Student: The target is a DUF1795 domain-containing protein from Polyangiaceae.

Target sequence: MALYEADEVSFEVPDGYVDRSMNMFISPSQGPRGQPISVVITRDPRTEETVRDQAIRLLKDVVAALPGGKLLGQRDREVGAQPAREARLQAVQQRVPTYARQTYVGHYGTLLTITVTSPRGAAQQCDAQTERLLGSMRFKKTH

Starting minibinder: GEPALAVRLEFTEEQDREARREAREAVETGEVFEFFERLLRRFAPGAELPESARGVLLFALARWAAAGRQ

The predicted pose of the binder on its target:
Amino acid sequence: MALYEADEVSFEVPDGYVDRSMNMFISPSQGPRGQPISVVITRDPRTEETVRDQAIRLLKDVVAALPGGKLLGQRDREVGAQPAREARLQAVQQRVPTYARQTYVGHYGTLLTITVTSPRGAAQQCDAQTERLLGSMRFKKTH
Amino acid sequence: GEPALAVRLEFTEEQDREARREAREAVETGEVFEFFERLLRRFAPGAELPESARGVLLFALARWAAAGRQ
């Protein structure tokens, strides 16, 4: 998996604007029966909450919005020495059972959400690809 | 590596409220791909959205809608 570097764009946005920029990565099939693994990185402003509390609040709303949504688990962790909250989710999209990892990472005044999805039957592959991605992330300091 | 799609989406507060409402509706109806294609047509008209993005868009747009609930 190629190395991904996050840029610092959210606090250079003019006052009164919200940065909803996205980076999407679609990998080809992995291995002989590989499943496509999709990654989206989204951005939101941090609030005064800790990363943990902001993520817990947001996850309730995410799960409530998802068709067949269920939170399978969540925990605190670190990503590149940044505070983070990890979540495992499932949903049903157009009768297709799906699985996702969402990782909420605090970086200065930005909350990054890294979403990695797979069919539900490929959850272990999704977990492994998520850990490879998170382990490769390098965060740049704002100057 | 380079992303398959990178789009800068910078909204006024009013545009953000509208986009979040539309994203919530798309998640609820299951039309997330169609919604995001419309969004790309407005902000990144040359971009193509691969069909394999359907699953990740569901979760990403649910997250979008949640972020703006204040």

Tutor: The structures and changes in binding all come from computer predictions, not laboratory measurements.

Student: What does the first step, p.Phe59Ser + p.Arg63Ile, do to the binder?

Tutor: It is predicted to bind far worse. On the binder's third helix, Phe59 nestles among target Leu66, Leu89 and Ala100, while Arg63 forms a salt bridge with target Asp44. The variant cannot be placed reliably. Losing aromatic bulk or polar contacts could be responsible, but the paired swaps leave that open.

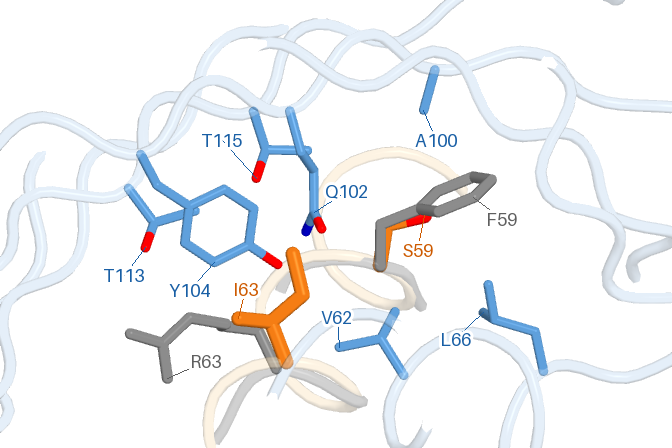
The swaps p.Phe59Ser + p.Arg63Ile are overlaid on the earlier pose, with old side chains gray, new ones orange and target residues, including Leu66, Ala100 and Tyr104, blue. The close-ups each come from a single predicted structure, whose polar contacts are dashed; the text goes by what most predictions agree on, which may be fewer bonds.

Student: And p.Phe11Val?

Tutor: That ranks lower. The binder's loop residue Phe11 rests against target Arg20 and shares a backbone hydrogen bond with target Val18. With valine, no dependable arrangement emerges, perhaps because a short, branched side chain cannot cover arginine as a ring does.

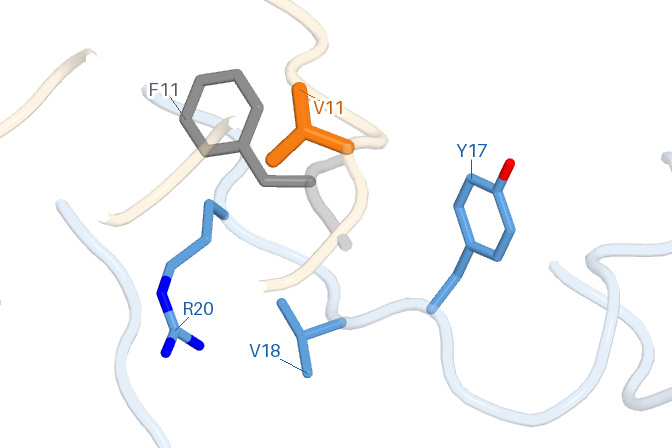
The p.Phe11Val swap appears beside target Tyr17, Val18 and Arg20.

Student: How does p.Glu10Arg + p.Ala67Gly fare?

Tutor: It is expected to be a much stronger binder and becomes the best design so far. In the binder's loop, Glu10 only grazes target Tyr17 and Val18, whereas Arg10 lies against the target's Phe11, possibly pairing its positive charge with the ring. Binder position 67, on the third helix, makes little contact before or after. Neither swap can take sole credit, and both carry forward.

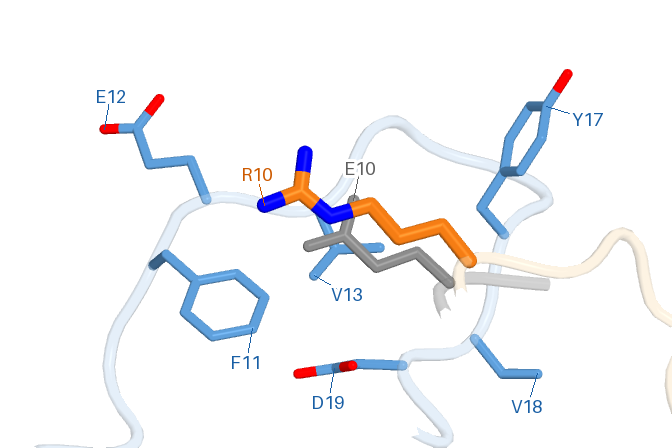
The p.Glu10Arg swap is shown with target Phe11, Glu12, Tyr17 and Asp19.

Student: What about p.Phe11Tyr + p.Phe36Leu?

Tutor: The pair ranks far lower. Binder Tyr11 keeps the backbone bond but leans on target Val18 instead of Arg20. On the binder's second helix, Phe36 touches target Met22 and Met24, while leucine hardly reaches Met24. Either loss of packing could matter.

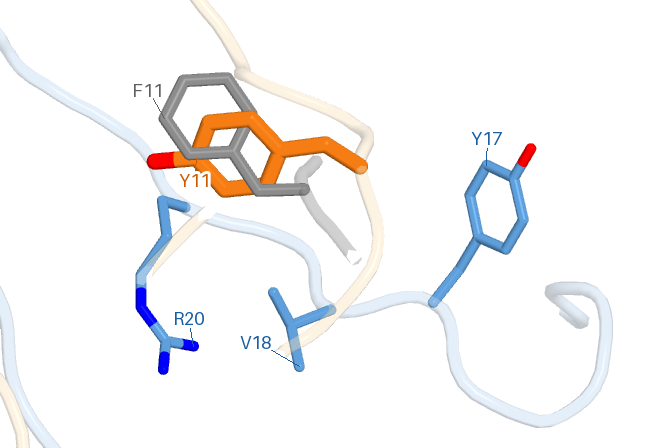
Target Tyr17, Val18 and Arg20 are drawn around p.Phe11Tyr.

Student: Suppose the step is p.Glu2Arg + p.Arg63Gln.

Tutor: It is predicted to be harmless, though without a gain it isn't kept. Binder position 2 stays at the margin. Binder Gln63 replaces the salt bridge with hydrogen bonds to target Thr42 and Asp44, and still contacts target Val62 and Tyr104. This suggests that a long polar side chain can serve here without a charge.

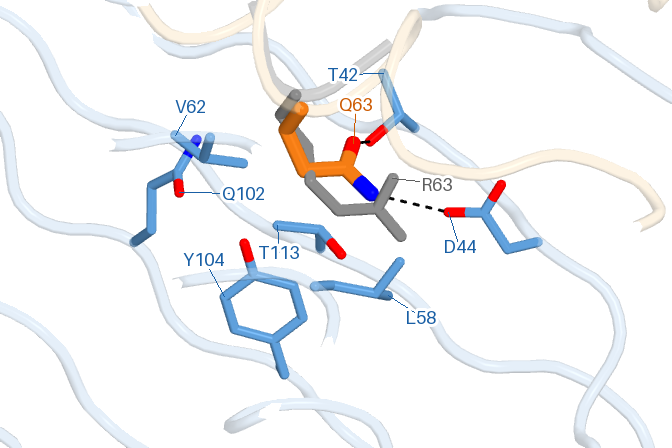
The p.Arg63Gln swap sits among target Thr42, Asp44, Val62 and Tyr104.

Student: And p.Glu13Ala + p.Ala66Ile?

Tutor: The design ranks about the same, so neither swap is retained. Position 13, on the binder's first helix, only brushes target Gly16 either way. On its third helix, Ile66 meets target Asp61 and Val62, which alanine scarcely reaches, but the added contact brings no evident benefit.

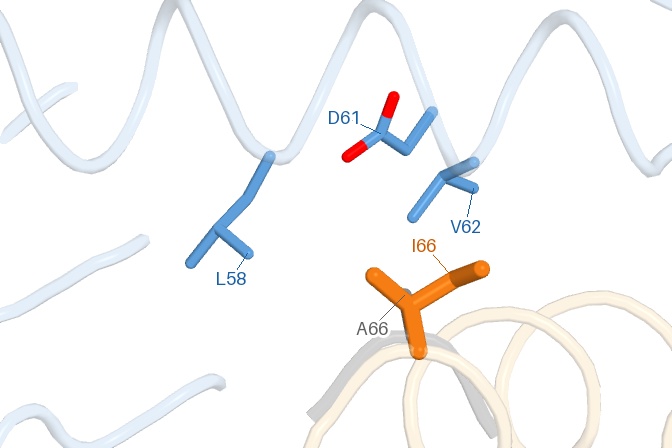
The p.Ala66Ile swap is drawn with target Leu58, Asp61 and Val62.

Student: What happens with p.Trp64Asp?

Tutor: That is predicted to be very harmful. Trp64, on the binder's third helix, covers target Arg20, Met22 and Thr42 and hydrogen-bonds to that arginine. The variant has no trustworthy placement. Aspartate might seem a good partner for arginine, but it probably cannot replace the broad ring against methionine.

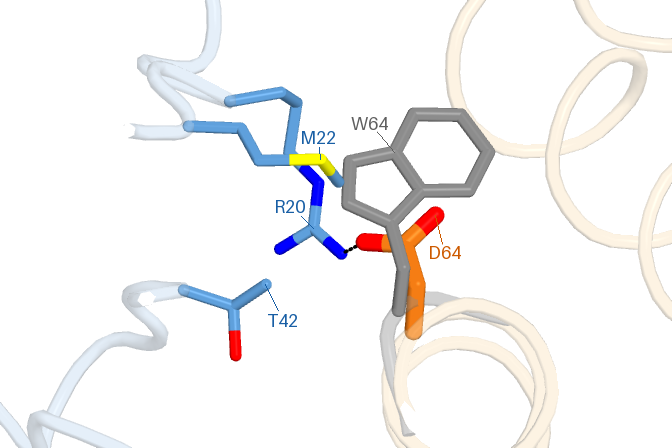
Target Arg20, Met22 and Thr42 surround p.Trp64Asp.

Student: And its neighbour, p.Ala65Pro?

Tutor: It is predicted to bind worse. Binder Ala65 just skims target Arg20; proline has no consistent contact, and the binder shifts. Proline lacks the backbone hydrogen that a helix needs for bonding, so it may distort the third helix.

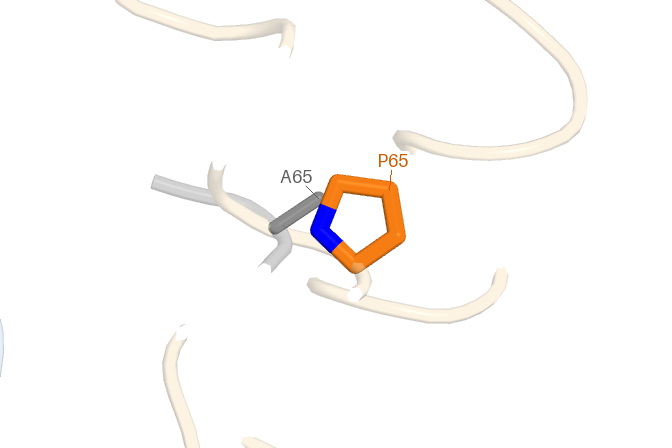
The p.Ala65Pro swap is shown with the old binder overlaid on the new pose and no target residue close enough to draw.

Student: What does p.Gly30Tyr do?

Tutor: It ranks far higher and is carried into the best design so far. The binder's loop residue Gly30 bonds through its backbone to target Gln93, whereas Tyr30 rests on target Pro67, and aromatic rings often suit proline. The binder also moves, and its strand pairs two residues further along the target's: binder Leu5 now bonds to target Ile26 instead of Met24, and binder Ala6 touches target Phe25. The gain may reflect this rearrangement as well as the ring itself.

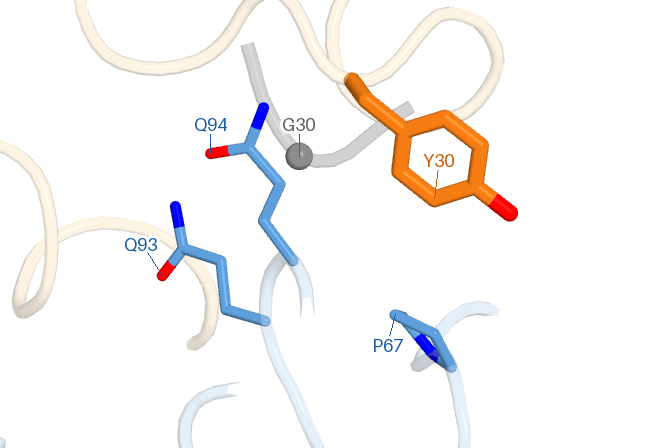
The p.Gly30Tyr swap appears near target Pro67, Gln93 and Gln94.

Student: How about p.Ala53Ser + p.Ala62Tyr?

Tutor: A much weaker binder is expected. These alanines on the binder's third helix lie against target Ile26 and Leu66, respectively, and the variant's position is uncertain. Serine brings a hydroxyl to a greasy contact and tyrosine may be too large, but their effects cannot be separated.

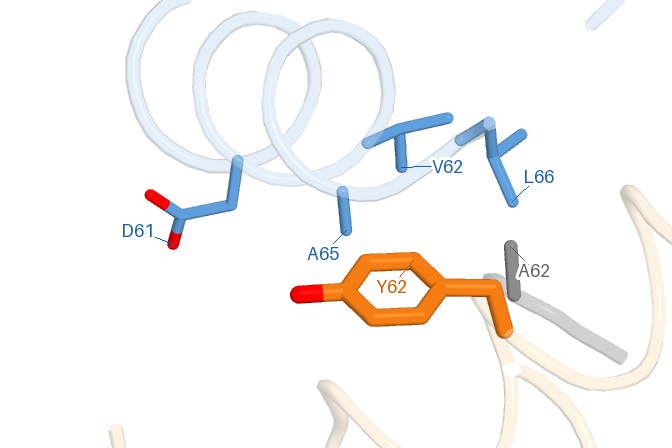
The p.Ala62Tyr swap is shown beside target Asp61, Val62, Ala65 and Leu66.

Student: And p.Val7Pro?

Tutor: It ranks far lower. Val7, in the binder's strand, meets target Met24 through both backbone hydrogen bonding and packing. With proline, no convincing complex forms in the model. Proline cannot donate a backbone hydrogen bond and probably disrupts the strand pairing, though losing valine's packing may also count.

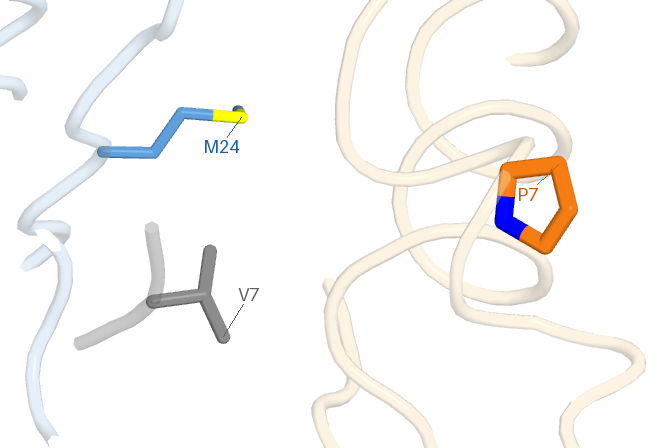
The p.Val7Pro swap is overlaid on the earlier pose beside target Met24.

Student: What comes of p.Leu57Met + p.Leu58Tyr?

Tutor: Predicted binding is about unchanged, and the pair is left out. On the binder's third helix, Met57 reaches target Ile26, which leucine only grazes. Binder Tyr58 keeps the contact with target Gln93 but gives up Leu66 and Pro67. The gains and losses may offset each other.

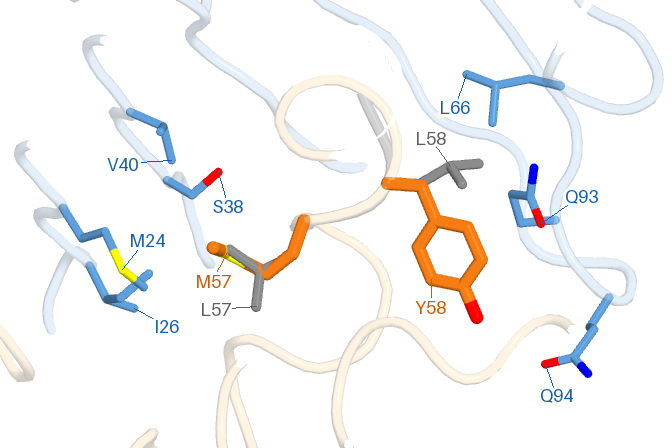
The swaps p.Leu57Met + p.Leu58Tyr appear with target Met24, Ile26, Leu66 and Gln93.

Student: And p.Ala60Val + p.Gln70Tyr?

Tutor: Together they are predicted to be very harmful. Ala60, on the binder's third helix, fits against target Val40 and Thr115, while valine touches target Met22, Val40 and Thr42. The binder's terminal Gln70 hydrogen-bonds to target Pro45, Gln54 and Arg57, whereas tyrosine merely rests on that proline. The strand also slips back to its earlier pairing. Crowding, lost hydrogen bonds or both could be responsible.

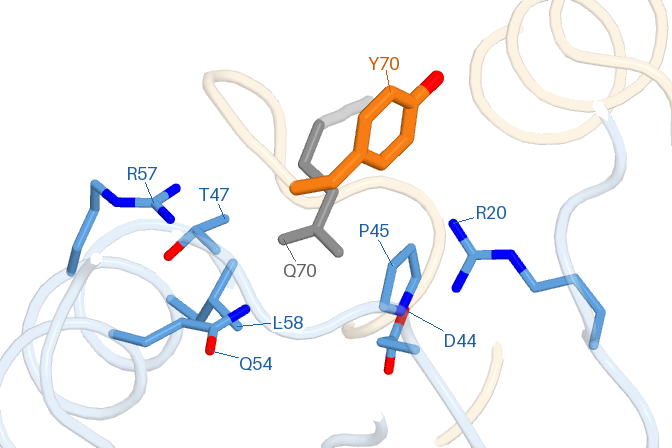
The p.Gln70Tyr swap is drawn near target Pro45, Gln54 and Arg57.

Student: What about p.Val7Ser?

Tutor: That is predicted to bind far worse, and the binder cannot be positioned with confidence. Unlike proline, serine can make the usual backbone bonds, so the two results suggest that valine's nonpolar contact with target Met24, or its preference for strands, matters.

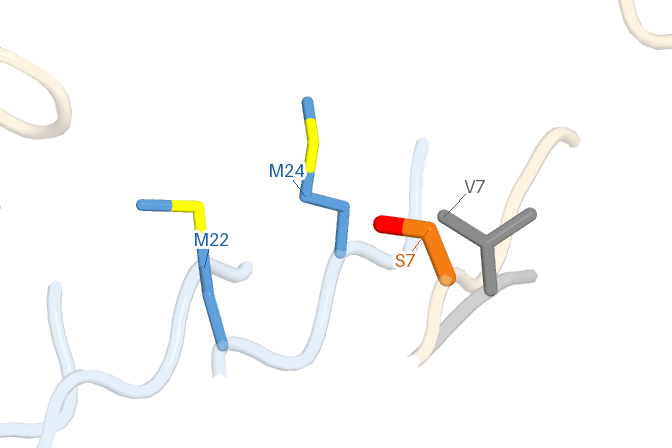
The p.Val7Ser swap is overlaid on the earlier pose near target Met22 and Met24.

Student: How does p.Leu5Tyr fare?

Tutor: It ranks about level and isn't adopted. In the binder's strand, tyrosine keeps leucine's backbone bond and packing with target Ile26, so this site apparently has room for either.

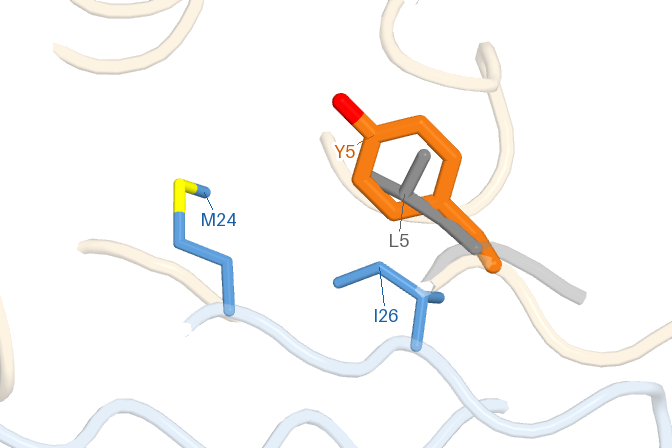
The p.Leu5Tyr swap lies beside target Met24 and Ile26.

Student: And p.Ala66Tyr?

Tutor: It is expected to be a weaker binder. Binder Ala66 lightly brushes target Leu58, Asp61 and Val62, while tyrosine settles against target Ala65. These contacts don't explain the drop; since isoleucine is tolerated in an earlier pair, the ring may simply be too bulky.

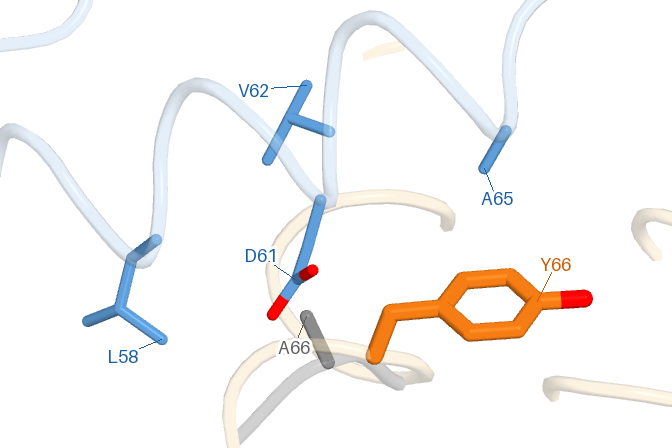
Target Leu58, Asp61, Val62 and Ala65 are drawn around p.Ala66Tyr.

Student: Which design is best overall?

Tutor: The one carrying p.Glu10Arg + p.Gly30Tyr + p.Ala67Gly. It is predicted to bind far better than the start, with a confidently modelled interface.

Its sequence: GEPALAVRLRFTEEQDREARREAREAVETYEVFEFFERLLRRFAPGAELPESARGVLLFALARWAAGGRQ

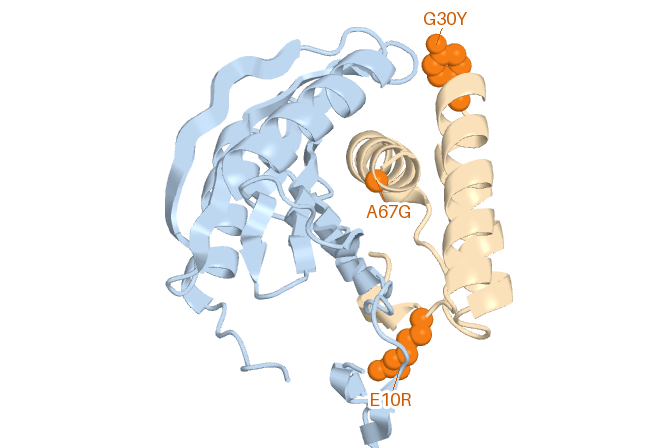
The whole complex shows the target in pale blue and the binder in pale orange, with side chains that differ from the start as orange spheres.

Student: So what does this target want from a binder?

Tutor: The predictions favor a binder strand whose positions 5, 7 and 9 pair with target Ile26, Met24 and Met22, with valine at 7 and leucine or tyrosine at 5. In the binder's loops, they favor Tyr30 against target Pro67 and Phe11 against target Arg20. Binder Arg10 and Gly67 are supported only as a pair.

On the binder's third helix, they favor the large ring of Trp64 over target Met22 and Thr42, and arginine or glutamine at 63 near target Asp44. Paired swaps suggest, less firmly, keeping the binder's aromatic Phe36 and Phe59, its small alanines at 53, 60 and 62, and its hydrogen-bonding Gln70. They argue against proline at binder positions 7 and 65, serine at 7, valine at 11, aspartate at 64 and tyrosine at 66.